Engineer: The target is the hydrogenase maturation factor HypA from unclassified candidate division Zixibacteria.

Target sequence: MLTGGKMEPVMHELRVATEIMEIVRQEMIRRKLTGIKEVGVRLGALSGFDAEALAFSFEAAVVDTALDGARLKIEQVPVKGKCRSCGRDFEVNEFVFICPHCGSGEMDMTQGEELDITYLVEDKP

Starting minibinder: QLDLDFEDEFEVDFESEEEEAEFQAFLRRLKRSLRQMRASRAVLREIFRKFVKAFLRRMRRRRQQ

Computed backbone of the complex, before any changes:
């Protein structure tokens, strides 16, 4: 049960994986690439997606397409915030949204919700 | 009520009882997910096939490690 995420067929992640595939397909057309073996993605801890489920869903999404065989390489991005009371930056761990410097719960989230395609690796024959 | 018995389209050779159990568990999870979708049988079959192919590719890759 707790080992889930690896090869987990989650439809939420499939929808996003399909969107990633379509974006990459359009970039392939624009740059005249014939195949992709790797797609780099930054994935925020608060994005709402499980990294392993997203990677697996992408491998499924590309089956029988021009991207068949392509895989995601996911960089997980931690949650960071800026305290509104003391102005200091900090990393949020284990969903504790409290400034470790002054104890305030008033903060702005500065990262942690990313879902960005960062690079492509062409699959040359 | 929805019949999702598409696995007969695949012939899979397992190297162990553990691999077979893993595949069966995966099929149960996949079918559970597909039953939650509002999609035609044809669309569900395509999604099923894509996920099974991806699973089998990963299983084969692990054998080579």
């Amino acid at each position: 049960m707790l080992t889930g995420g690896k090869m987990e067929p989650v439809m939420h992640e499939l929808r996003v994986a399909t969107e990633i595939m379509e974006i990459v397909r359009q970039e392939m057309i624009r740059r005249k690439l014939t195949g992709i073996k790797e797609v780099g993605v930054r994935l925020g801890a608060l994005s709402g997606f499980d990294a392993e489920a997203l990677a697996f869903s992408f491998e499924a999404a590309v089956v029988d397409t021009a991207l068949d065989g392509a895989r995601l390489k996911i960089e997980q991005v931690p949650v960071k915030g800026k305290c509104r009371s003391c102005g200091r930056d900090f990393e949020v761990n284990e969903f504790v949204f409290i400034c470790p410097h002054c104890g305030s719960g008033e903060m702005d989230m500065t990262q942690g919700e990313e879902l960005d395609i960062t690079y492509l690796v062409e699959d040359k024959p | 009520q929805l019949d999702l018995d598409f696995e007969d389209e695949f012939e899979v050779d397992f190297e162990s009882e553990e691999e077979e159990a893993e595949f069966q568990a995966f099929l149960r999870r996949l079918k559970r997910s597909l039953r939650q979708m509002r999609a035609s049988r044809a669309v569900l079959r395509e999604i099923f096939r894509k996920f099974v192919k991806a699973f089998l590719r990963r299983m084969r890759r692990r054998r080579q490690q």

Analyst: All the structures and binding outcomes here come from computational prediction, not measurement.

Engineer: The first round makes two binder mutations, Ile47Val and Arg58His. How does it fare?

Analyst: It comes out far behind the starting design in the prediction. Both positions are in the binder's second helix. Val47 still rests against the target's Leu14, as isoleucine does. Arg58, however, lies along the target's Met7 and Phe56 and forms a salt bridge with Glu59, whereas the shorter, mostly uncharged histidine only grazes Glu59. That looks like the larger loss, though the two mutations are not separated.

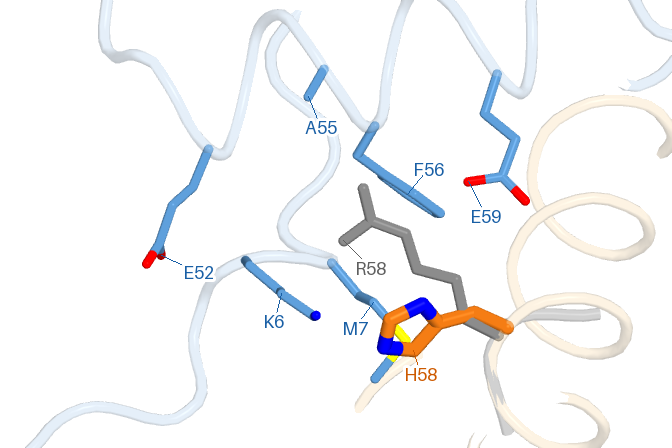
Arg58His near the target's Met7, Phe56 and Glu59, with the old side chain in gray, the new one in orange and target residues in blue. Each close-up shows one of several predicted models, with close polar atoms joined by dashes; some don't hold up in repeat predictions, and the text doesn't count them.

Engineer: What about Lys50Ile?

Analyst: The prediction puts it far behind. In the second helix, Lys50 lies against the target's Ala60 and Val63 and hydrogen-bonds to the backbone of Ala61 and Val63, where a target helix gives way to a loop. With isoleucine, the binder cannot be placed reliably. Lysine probably suits this spot because its long chain ends in an amine that can meet exposed backbone carbonyls.

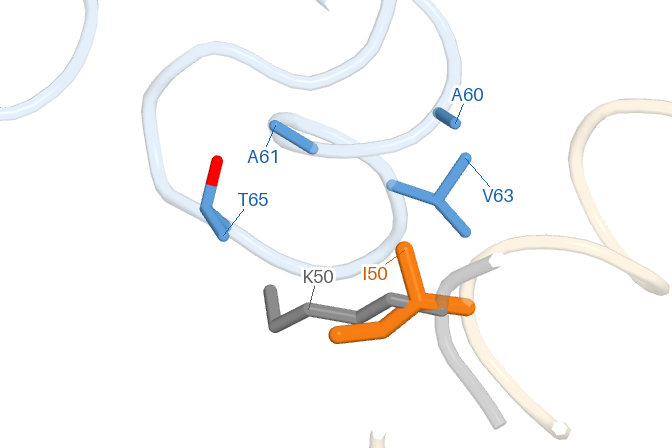
Lys50Ile beside the target's Ala60, Ala61 and Val63.

Engineer: And Arg49Ile, Lys50Met and Arg58Leu together?

Analyst: They come out far behind, with no dependable model of the complex. The second helix loses Arg49, which brushes the target's Asp64, along with the Lys50 amine and the Arg58 charge that pairs with the target's Glu59. Methionine has roughly lysine's reach but cannot donate its hydrogen bonds. Hydrophobic replacements plausibly suit this acidic surface poorly, though no single one can be blamed.

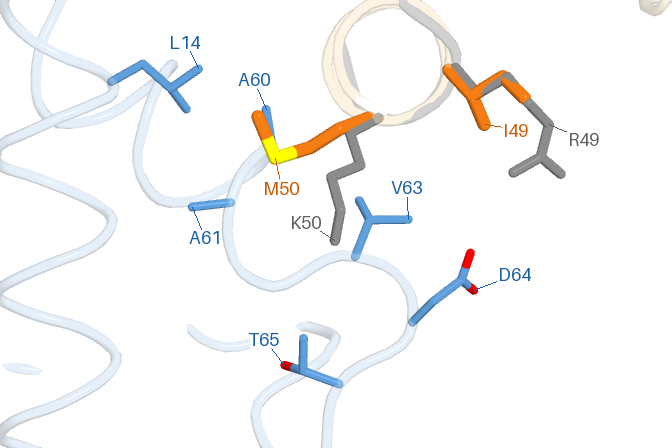
Lys50Met and Arg49Ile laid onto the earlier design's pose, near the target's Ala60, Val63 and Asp64.

Engineer: How do Arg29Ile and Leu34Tyr do in the first helix?

Analyst: This pair also lands far behind in the prediction. Arg29 forms a salt bridge with the target's Glu8 and leans on Pro9, while Leu34 just reaches Met11. Neither replacement keeps a lasting contact. The binder's Arg58 gains a salt bridge to the target's Glu52, evidently without making up the difference. The cost could come from either mutation or both.

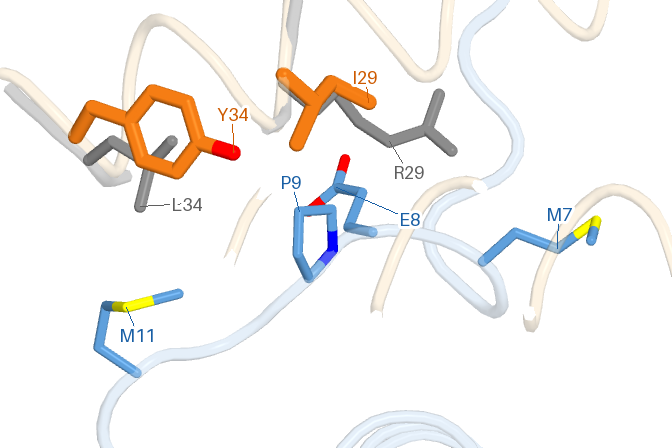
Arg29Ile and Leu34Tyr near the target's Glu8, Pro9 and Met11.

Engineer: What happens with Glu18Gln?

Analyst: It comes out ahead in the prediction and becomes the current lead. Position 18, in the first helix, stays clear of the target with either side chain, so contacts do not explain the gain. Removing a negative charge might affect the helix or the overall electrostatics, but that is conjecture.

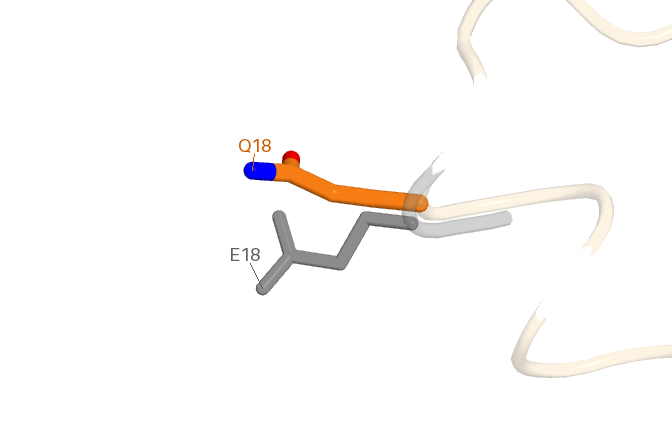
Glu18Gln, with no target residue close enough to be drawn.

Engineer: With Gln18 carried forward, what do Arg29Lys and Lys50Val do?

Analyst: They fall far behind the current lead, and the binder's position becomes uncertain. Lysine at 29 preserves the charge that faces the target's Glu8. Valine at 50, like isoleucine, is branched and has no amine for the target's backbone around Val63. I suspect Lys50Val, because Lys50Ile alone produces the same result.

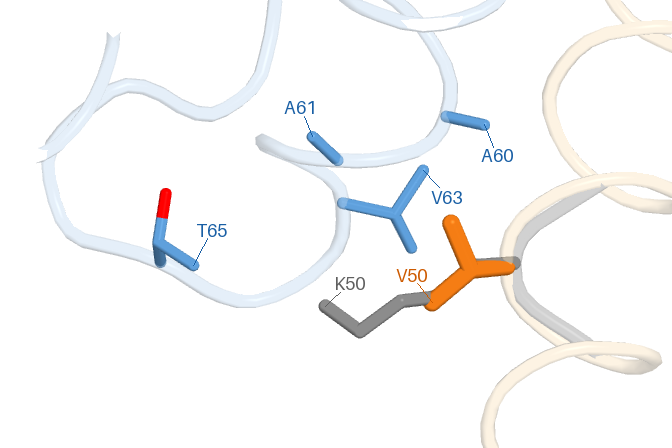
Lys50Val laid onto the earlier design's pose, beside the target's Ala60, Ala61 and Val63.

Engineer: And the combination of Leu30Phe, Lys50Pro and Phe51Met?

Analyst: Far behind in the prediction, again without a trustworthy arrangement of the two chains. In the current lead, Leu30 touches the target's Pro9, and Phe51 sits among its Pro9, Met11, Leu14, Phe56, Ser57 and Ala60. Phenylalanine adds bulk at 30, methionine removes a central aromatic ring at 51, and proline both discards the amine at 50 and tends to disrupt a helix. Since Lys50 changes too, this says little about the other two positions.

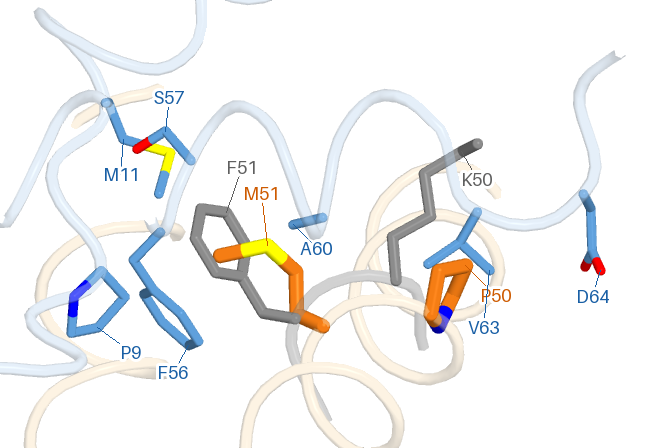
Phe51Met and Lys50Pro laid onto the earlier design's pose, near the target's Pro9, Phe56, Ala60 and Val63.

Engineer: How does a round with Ala21Glu, Ser33Met and Arg60Glu turn out?

Analyst: The prediction places it ahead, so all three join the current lead. Binder positions 21 and 60 do not engage the target before or after. In the first helix, Ser33 hydrogen-bonds to the backbone of the target's Pro9 and touches Met11. Methionine gives up that bond and spreads across Pro9, Val10 and Met11, while the binder's Phe51 loses touch with Met11. A flexible hydrophobic chain on this nonpolar loop is a reasonable explanation, but the new glutamates may contribute.

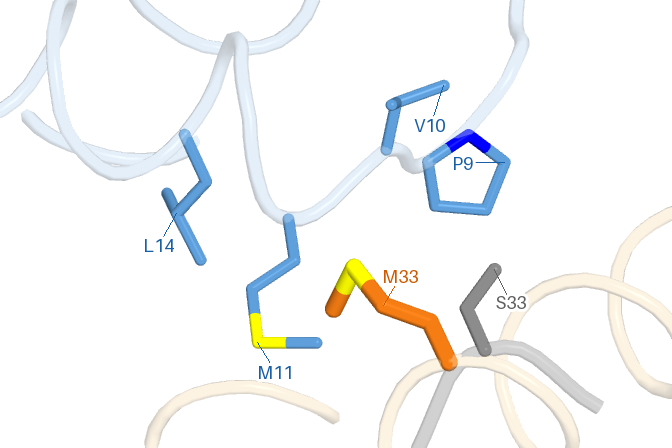
Ser33Met against the target's Pro9, Val10, Met11 and Leu14.

Engineer: What comes of adding Arg29Ser and Val43Glu?

Analyst: That design comes out ahead and takes over as the current lead. Ser29 gives up the salt bridge to the target's Glu8 and only skims Glu8 and Pro9. Position 43, in the second helix, has no lasting contact as valine or glutamate. Elsewhere, the binder's Met33 now reaches the target's Leu14, and Lys50 loses its hydrogen bond to Ala61 but keeps the one to Val63. The extra hydrophobic contact may help, though neither mutation can claim the gain alone.

Engineer: Doesn't Arg29Ile lose that same salt bridge?

Analyst: It does, so the bridge is dispensable, at least in this design. The earlier setback may instead reflect isoleucine itself, the accompanying Leu34Tyr or the different surrounding sequence.

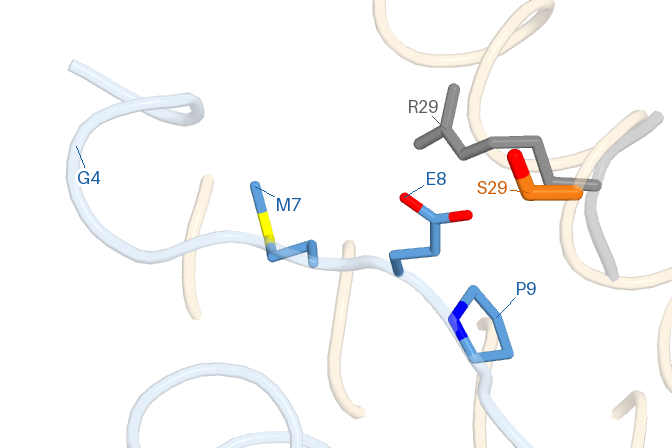
Arg29Ser near the target's Met7, Glu8 and Pro9.

Engineer: What does Phe26Lys do?

Analyst: It comes out far behind in the prediction. From the first helix, Phe26 contacts the target's Pro9 and Phe56. Lysine keeps Phe56 and forms a salt bridge with the target's Glu52, as the binder's Arg58 now does too. But position 26 loses Pro9, and so do the binder's Leu30, Met33 and Phe51. The ring seems to hold a hydrophobic cluster together, and the new charge pairs do not compensate for it.

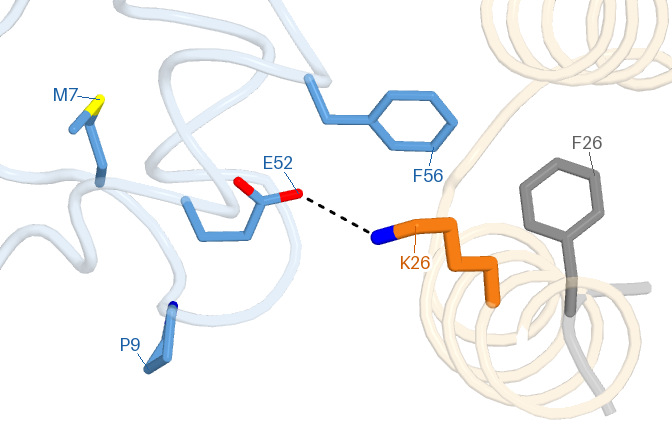
Phe26Lys among the target's Met7, Pro9, Glu52 and Phe56.

Engineer: How about Glu20Arg with Arg41Leu?

Analyst: They come out level with the current lead, which stays unchanged. Neither position, one in each helix, holds on to the target before or after. Even so, the binder's Phe26, Leu30 and Met33 lose the target's Pro9, while Phe26 and Ser29 pick up Met7, with Ser29 hydrogen-bonding to its backbone. The target's loop appears able to settle in another way.

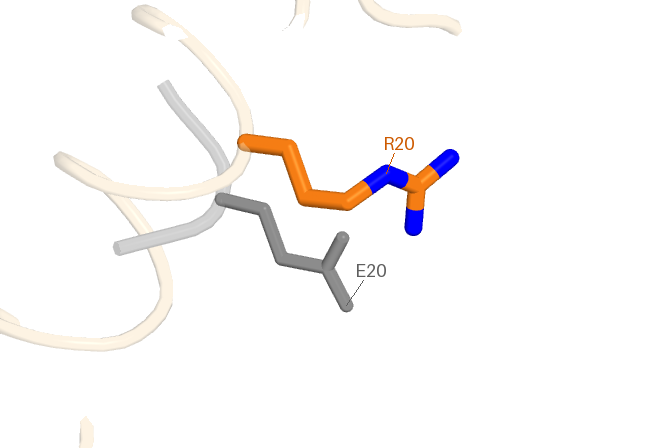
Glu20Arg, with no target residue near enough to be shown.

Engineer: And Arg41Leu by itself?

Analyst: Level again in the prediction, so it is not kept. Leu41 stays off the target, yet the same shift from the target's Pro9 to Met7 appears, so the shift does not need Glu20Arg. Some Pro9 contacts can apparently be traded away. Unlike Phe26Lys, this variant keeps the ring at 26 and leaves the binder's Phe51 on Pro9, which may be why it holds up.

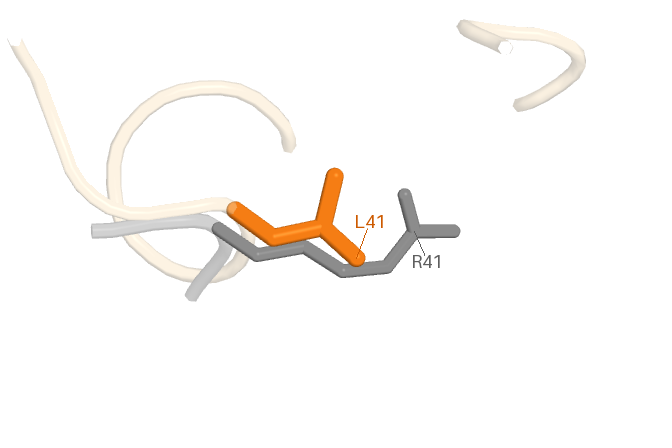
Arg41Leu, with no target residue within drawing range.

Engineer: What is the result for Asp5Asn, Asp8Ser and Asp13Glu?

Analyst: The prediction has them about even with the current lead, and they are left out. All sit in the loop before the binder's first helix, and none engages the target in either form. Removing two negative charges and lengthening another acidic side chain makes little apparent difference there.

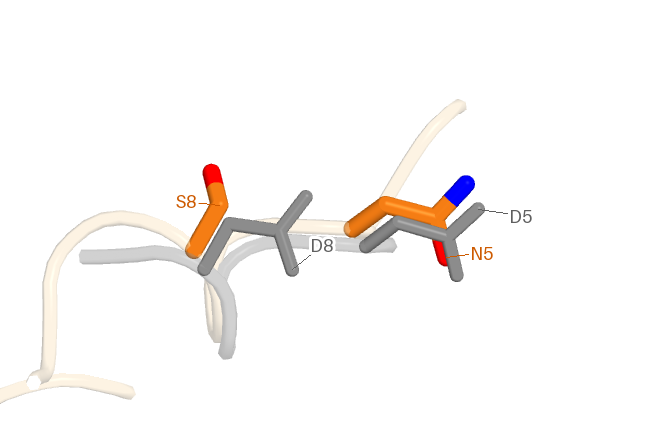
Asp5Asn and Asp8Ser, with no target residue close enough to appear.

Engineer: What if Asp8Ser is paired with Glu20Arg?

Analyst: That comes out neither ahead nor behind, so the current lead stands. Old and new side chains all stay away from the target. The binder becomes more positive without a predicted benefit, which suggests that charge matters mainly where it has a partner.

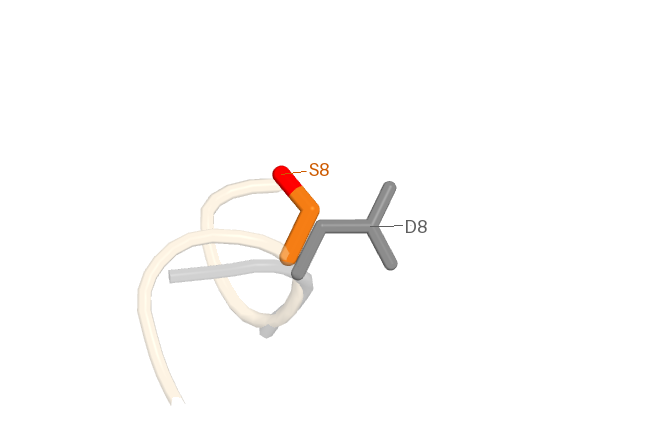
Asp8Ser, with no target residue near enough to be drawn.

Engineer: How do Glu22Ser, Arg32Ala and Gln36Met fare?

Analyst: They roughly tie with the current lead in the prediction and are not carried forward. Along the first helix, Ser22 loses the contact that glutamate makes with the target's Leu2, and Ala32 loses arginine's faint touch on Glu8. Met36 settles against the target's Met11, which glutamine only brushes. The gain and losses may cancel, or these peripheral contacts may all matter little.

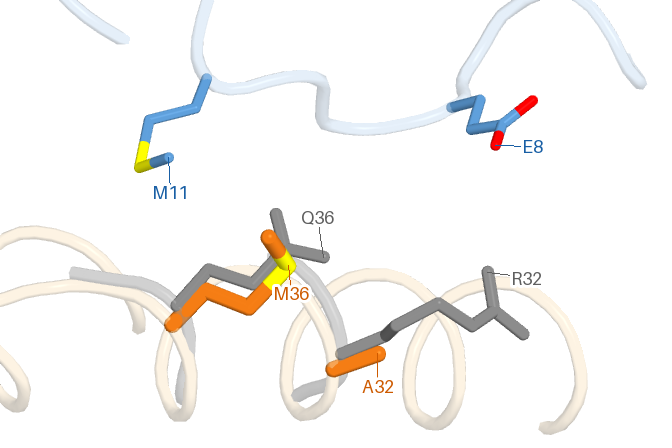
Gln36Met and Arg32Ala near the target's Glu8 and Met11.

Engineer: And Glu20Arg with Phe23Trp?

Analyst: The pair comes out level, leaving the current lead in place. Both are in the first helix, and neither makes a steady contact before or after. The larger ring seems to be tolerated but finds nothing on the target to cover.

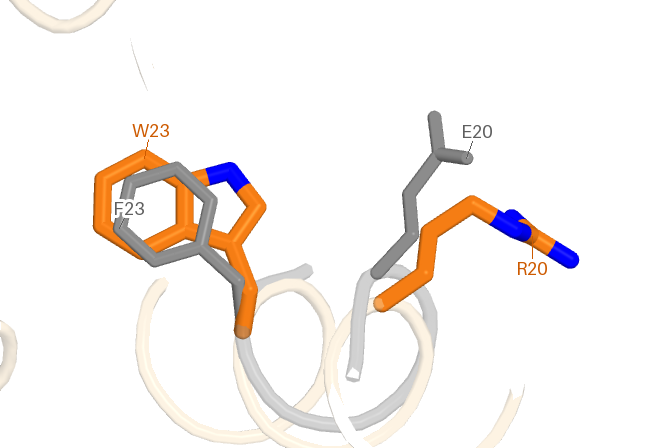
Glu20Arg and Phe23Trp, with no target residue close enough to be shown.

Engineer: What does Glu20Arg do alone?

Analyst: The prediction is essentially unchanged, and it is not adopted. Neither glutamate nor arginine engages the target from here, consistent with the level result in every round that includes this charge reversal.

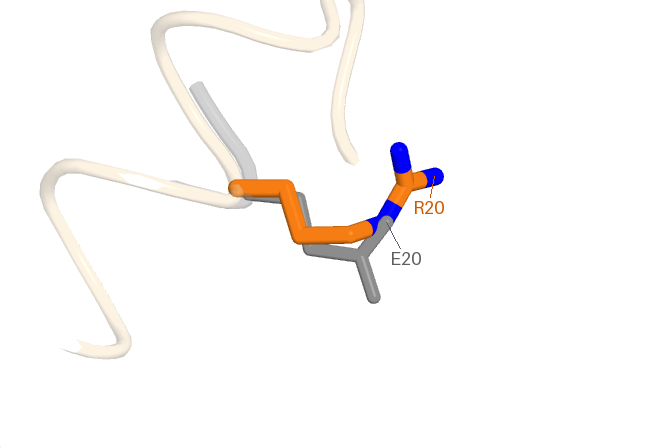
Glu20Arg alone, with no target residue in drawing range.

Engineer: Which design is best overall?

Analyst: The one carrying Glu18Gln, Ala21Glu, Arg29Ser, Ser33Met, Val43Glu and Arg60Glu. It comes out far ahead of the starting design in the prediction, with a confidently modelled interface.

Final sequence: QLDLDFEDEFEVDFESEQEEEEFQAFLRSLKRMLRQMRASRAELREIFRKFVKAFLRRMERRRQQ

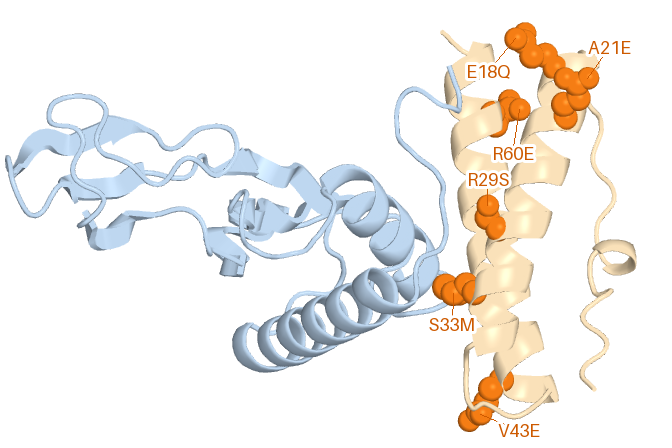
The final complex, with the target in pale blue, the binder in pale orange and side chains that differ from the start as orange spheres.

Engineer: So what does this target want from a binder?

Analyst: The predictions favor a hydrophobic center bordered by long, positive side chains. The binder's Phe26, Phe51 and Phe55 surround the target's Phe56, with the small Ala54 close against the same helix. Leu30, Met33 and Met37 cover the target's nonpolar stretch from Pro9 to Leu14. At the border, the binder's Arg49 and Lys53 pair with the target's Asp64, Arg57 with Asp68, and Arg58 and Arg61 with Glu59, while Lys50 hydrogen-bonds to the backbone of Val63.

The firmest support is for an aromatic ring at 26 and lysine at 50, since a single mutation at either puts the design far behind. Methionine at 33 and arginine at 58 are also favored, though only through combined mutations, and position 29 can do without its charge. The predictions argue against nonpolar replacements for Lys50 and against exchanging central hydrophobic packing for a salt bridge. Mutations away from the interface mostly leave predicted binding unchanged, with Glu18Gln an unexplained exception.